The surface that this nanobody covered was formed by two stretches of β-strand and their adjoining loops, where aliphatic and aromatic side chains lay among acids and asparagines. It belonged to a gamma-butyrobetaine hydroxylase-like N-terminal domain-containing protein from Pseudomonadota. All structures and outcomes here came from computation, and none was measured at the bench.

Target sequence: MCPDKPYEPWPDNIIYEASDRLLVIKFNSGEEFNLPAEYLRVESPSAEVMGHNGKKNIVYGRKFVGITNIEEVGNYAVRLIFDDLHDTGIYTWERLYELGQGYSENWKRYISELDKKGLSREP

Starting nanobody: QLQLVESGGGLVQAGGSMRLSCAASRNINTYSMGWHRQAPGKQRELVAKILFSRTRYADSVKGRFTISRDNTKNTVYLQMNSLKVEDTAVYYCAAIPLLNGKEYWGQGTQVTVSS

Residues were numbered sequentially along each chain, without an antibody scheme. At the outset, the binder's CDR2 reached from the target's D12 and I14 across to E72 and W93, while CDR3 paired with the backbone of the target's Y16.

The first trial, T30N in CDR1, gave a predicted gain. Threonine had only grazed the target's N69 and I70, whereas asparagine hydrogen-bonded to N69 and to the backbone of I70. Its amide probably reached partners that the shorter hydroxyl could not, and this variant became the working design.

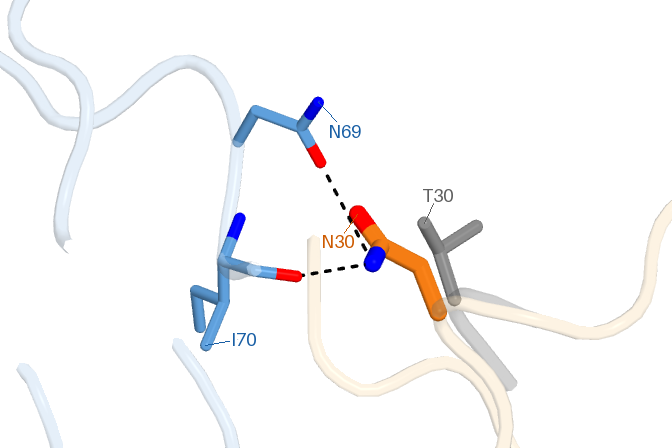
T30N beside the target's N69 and I70, with the old side chain in gray, the new one in orange and target residues in blue. The close-ups each come from a single predicted structure, whose polar contacts are dashed; a bond that most other predictions lack is treated as absent in the text.

L99R in CDR3 was strongly disfavored by the calculation. Leucine had rested against the target's Y16 and I70, and with arginine no reliable binding pose emerged. Placing a charge on that hydrophobic patch may have been too costly in this version of the loop, and leucine stayed.

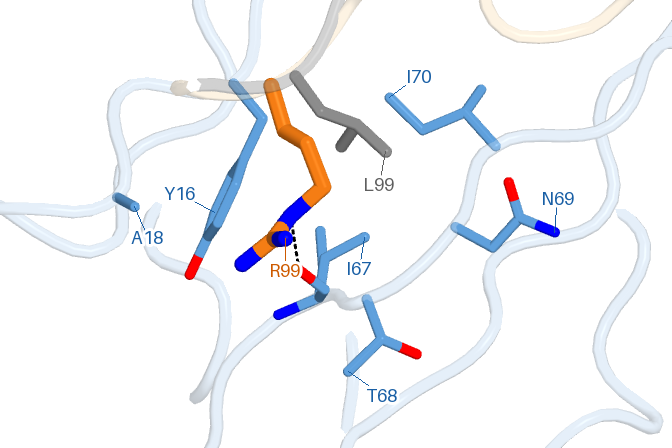
L99R near the target's Y16, A18 and I67 to I70.

In CDR2, L51F brought a predicted loss and was set aside. The ring kept leucine's contacts with the target's P11 and I14 but exchanged N13 for D12, while the binder's F52 picked up the target's I70. These shifts did not clearly explain the loss.

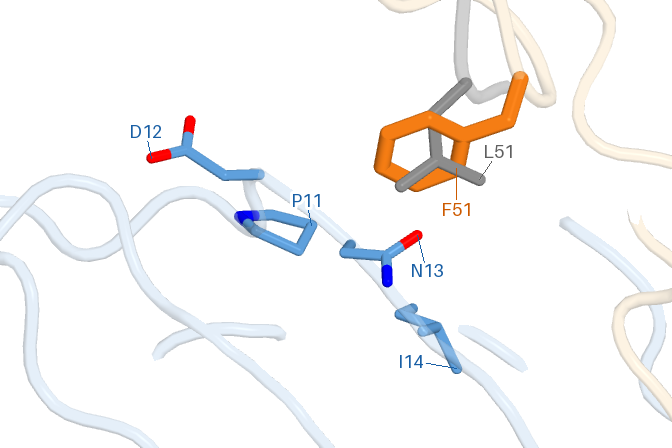
L51F against the target's P11, D12, N13 and I14.

The next trial combined CDR1 and CDR3 mutations as M33V/N100G, and the calculation favored it. Binder position 33 had no steady contact with the target before or after. At position 100, asparagine had leaned on the target's A18 and bonded to its backbone, whereas glycine made a main-chain hydrogen bond with Y16. The binder's F52 also gained contact with the target's I14. Glycine's flexibility may have eased the backbone pairing, although neither mutation was tested alone. Both were carried forward.

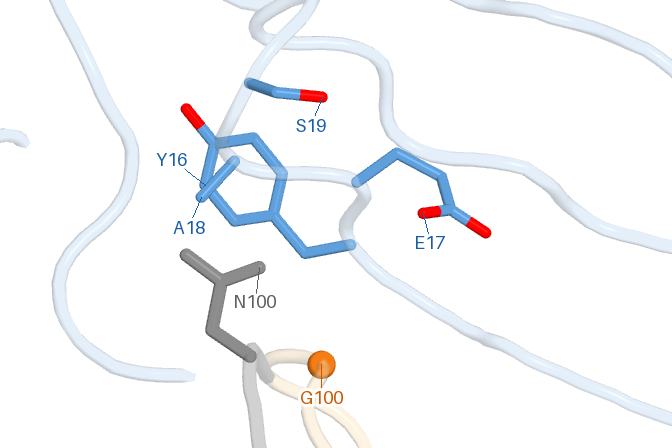
N100G alongside the target's Y16, E17, A18 and S19.

L98F in CDR3 produced a predicted loss. Phenylalanine preserved the main-chain bond to the target's Y16 and added packing against I14 and I70, but the binder's N30 lost its hydrogen bond to the target's N69. That cost may have outweighed the extra hydrophobic contact, and the working design was unchanged.

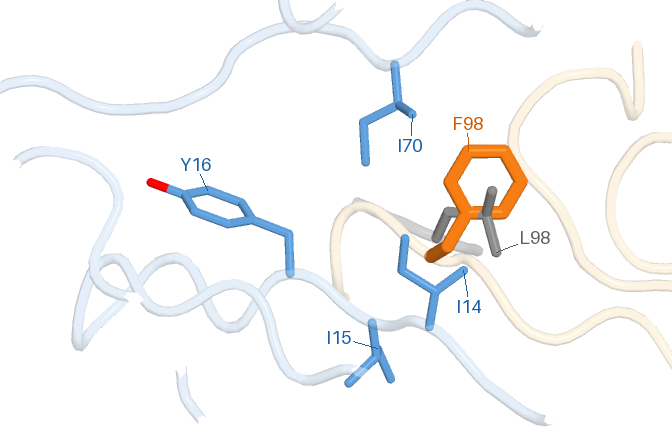
L98F among the target's I14, I15, Y16 and I70.

R54M/I96L/L98F, spanning CDR2 and CDR3, was disfavored by the calculation and dropped. On the binder, M54 extended arginine's contact with the target's W10 to P11 and W93, L96 settled against the target's I15, and F98 met the target's I14. However, the binder's N30 again let go of the target's N69, and F52 of the binder left the target's I14. The added nonpolar packing apparently did not repay these losses.

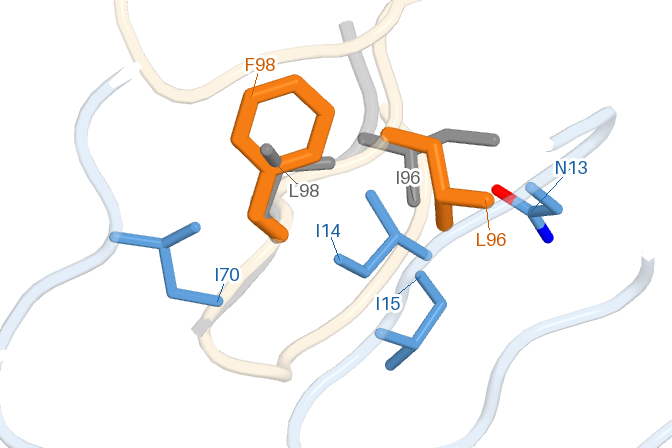
I96L and L98F with the target's N13, I14, I15 and I70.

A large predicted loss followed L51P/S53K in CDR2. The binder's L51 had covered the target's P11, N13 and I14, and its S53 had held the target's E72 through both backbone and side chain. The variant could not be placed with confidence and was discarded. Proline may have distorted the loop, or lysine may have been too long to reproduce serine's bonding despite its complementary charge.

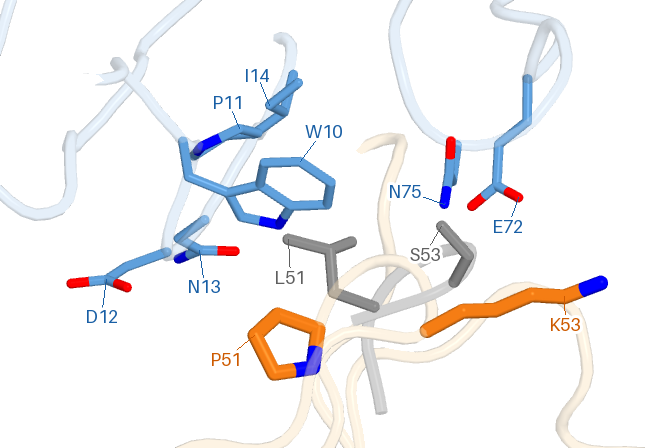
L51P/S53K near the target's W10 to I14, E72 and N75.

L51F was then tried on the working design containing V33 and G100, and it yielded a predicted gain. The ring now lay along the target's P11, D12, N13 and I14, adding D12 without giving up N13. The binder's R54 gained the target's P11, while its F52 released the target's I14. Since the same mutation had been disfavored earlier, its value seemed to depend on the M33V/N100G background. F51 was kept.

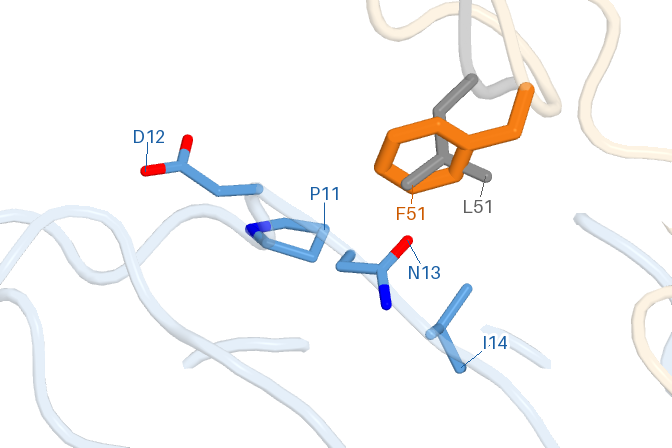
L51F beside the target's P11 to I14.

The calculation favored P97E/L98F/L99R in CDR3, and all three entered the working design. E97, like proline, only brushed the target's I15. F98 kept the main-chain bond to the target's Y16 and spread from I14 onto I15, Y16, L23, N69 and I70, a mostly hydrophobic site suited to a ring. R99 gave up leucine's packing on the target's T68 to I70, but stayed against Y16 and bonded to the backbone of I67.

Elsewhere, the binder's N30 and I96 gained packing on the target's I70 and I15, respectively. The binder's K49 lost its bonds to the target's D12 and N13, and its R54 left the target's P11. L98F and L99R had each been disfavored alone in earlier backgrounds, so they may have needed each other, the removal of proline or the intervening mutations.

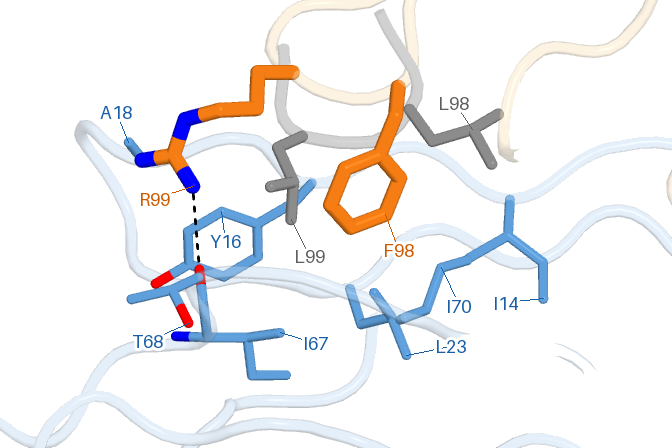
L98F and L99R with the target's I14, Y16, L23, I67 and I70.

G100F in CDR3 caused a large predicted loss and was not retained. Glycine had paired with the backbone of the target's Y16, and phenylalanine left no dependable model of the complex. A bulky side chain plausibly obstructed that close approach.

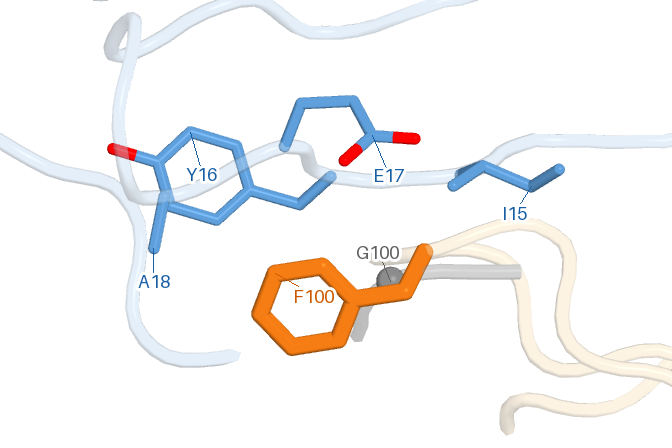
G100F, laid onto the earlier design's pose, beside the target's I15 to A18.

F51G/E97S, in CDR2 and CDR3, was heavily disfavored by the calculation and left behind. No convincing pose was found. Removing the ring that covered the target's P11 to I14 seemed the likelier cause, since the binder's E97 had scarcely touched the target.

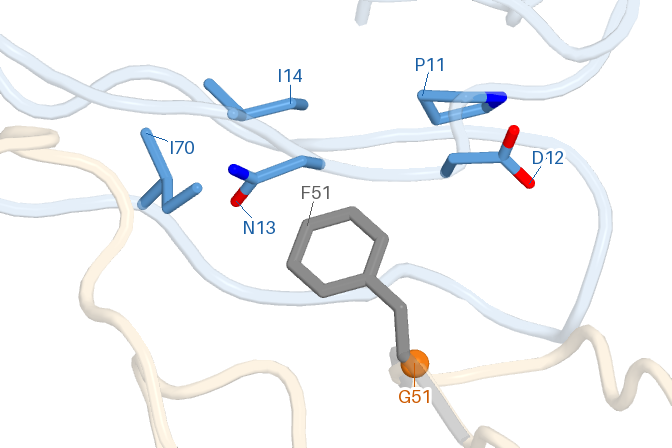
F51G, laid onto the earlier design's pose, with the target's P11 to I14 and I70.

With F52V/R56K/E97H, the predicted loss was large, and the working design stood. The binder's F52 had nestled among the target's I70, E71, E72, V78 and W93, and R56, also in CDR2, had formed a salt bridge with the target's D12. The variant's placement was uncertain. Valine may have underfilled the ring's site, though the other mutations could have contributed.

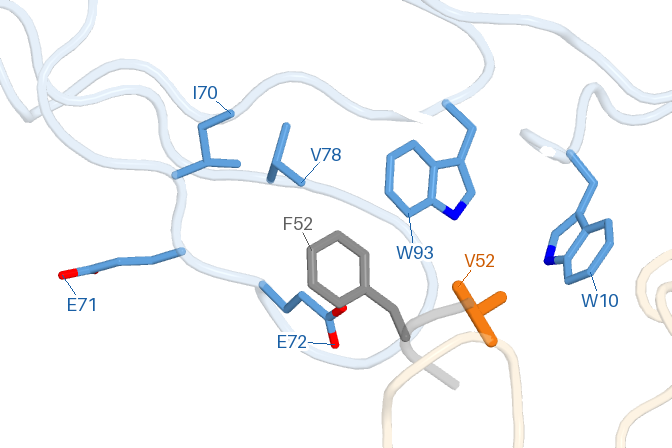
F52V among the target's W10, I70 to E72, V78 and W93.

The calculation strongly disfavored E97I/F98Y in CDR3, which was not adopted. Without a trustworthy pose, the cause remained open. Tyrosine might have pushed a hydroxyl among the target's I14, L23 and I70, where burying it would be costly, or isoleucine might have reshaped the loop.

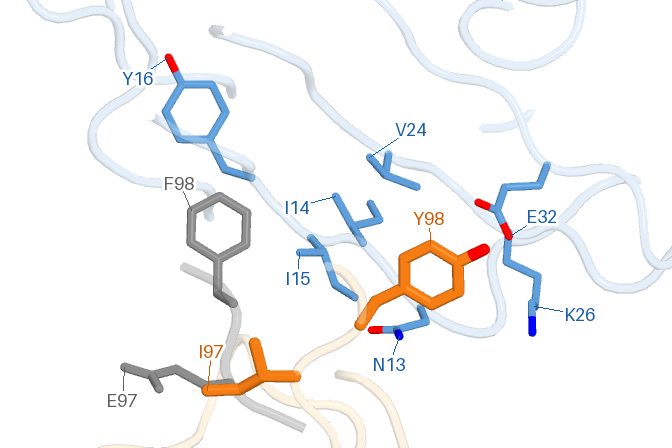
E97I/F98Y, laid onto the earlier design's pose, near the target's N13 to Y16, V24, K26 and E32.

F51V/R56K/G100Q led to a large predicted loss and was discarded. It shrank the side chain covering the target's P11 to I14, shortened the salt-bridge partner of D12 and added bulk beside Y16. Any of these could have accounted for the lack of a well-defined complex.

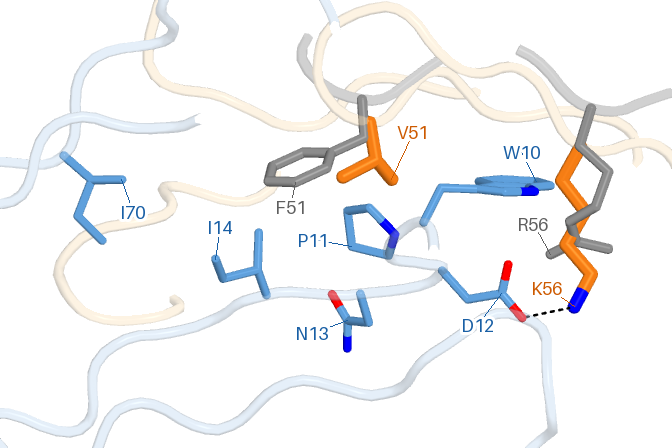
F51V and R56K with the target's W10 to I14 and I70.

S32H/F98I, in CDR1 and CDR3, came out as a predicted loss. Histidine packed against and hydrogen-bonded to the target's N13 and I14, where serine had hardly reached. The binder's K49 regained its bonds to the target's D12 and N13, and its S53 met the target's N75. I98, however, retained only the target's I14 and the Y16 backbone bond, and the binder's N30, F51 and I96 each lost packing. The new polar contacts apparently could not replace the lost packing, and neither mutation was kept.

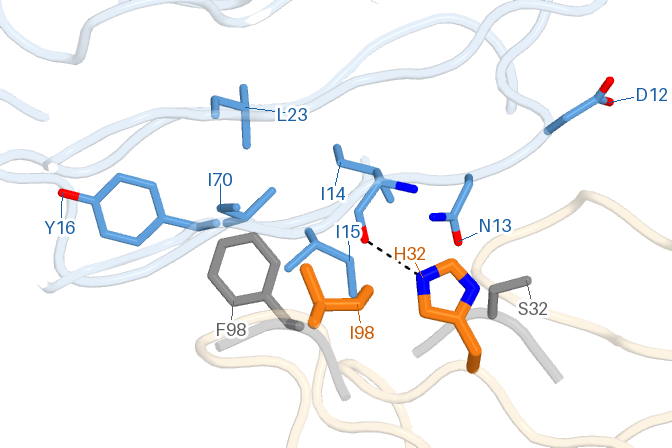
S32H/F98I beside the target's D12 to Y16, L23 and I70.

N30I/F51M/G100W, which changed every CDR, was sharply disfavored by the calculation. It removed the amide bonded to the target's N69, replaced the ring over P11 to I14 and put a large indole beside Y16. No credible pose remained from which to separate these effects.

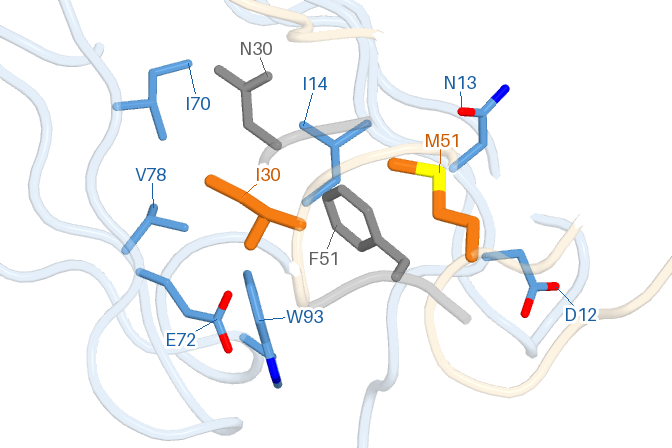
N30I and F51M with the target's D12 to I14, I70, E72, V78 and W93.

The best design overall therefore carried T30N/M33V/L51F/P97E/L98F/L99R/N100G. It showed a large predicted gain over the starting nanobody, and its interface was modelled with confidence.

Final sequence: QLQLVESGGGLVQAGGSMRLSCAASRNINNYSVGWHRQAPGKQRELVAKIFFSRTRYADSVKGRFTISRDNTKNTVYLQMNSLKVEDTAVYYCAAIEFRGGKEYWGQGTQVTVSS

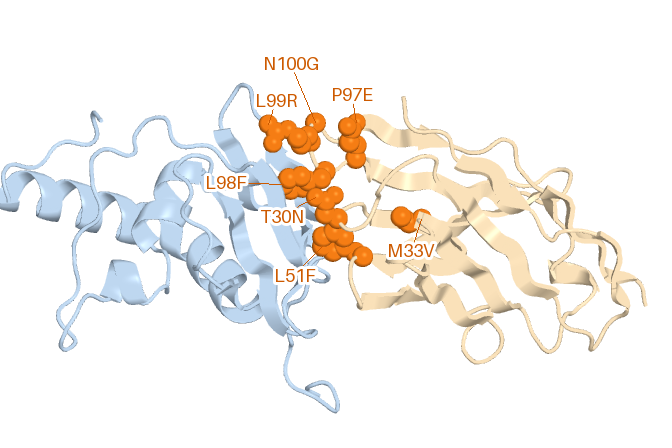
The whole final complex, with the target in pale blue, the binder in pale orange and side chains that differ from the start as orange spheres.

The predictions favored a binder built around three phenylalanines: F51 over the target's P11 to I14, F52 against the target's I70, V78 and W93, and F98 among the target's I14, Y16, L23 and I70. They also favored main-chain pairing of binder positions 98 and 100 with the target's Y16, with glycine at 100. Around this core, the preferred design matched polar groups to specific partners: an amide at 30 for the target's N69, a small hydroxyl at 53 for E72, and arginines at 56 and 99 for D12 and the I67 backbone.

The calculation disfavored every variant that replaced one of those rings or the glycine at 100, although most carried other mutations too. Extra contacts that came at the expense of existing ones often brought a predicted loss. F51, F98 and R99 were favored only in particular sequence backgrounds, so the predictions supported using them together with the mutations that accompanied them.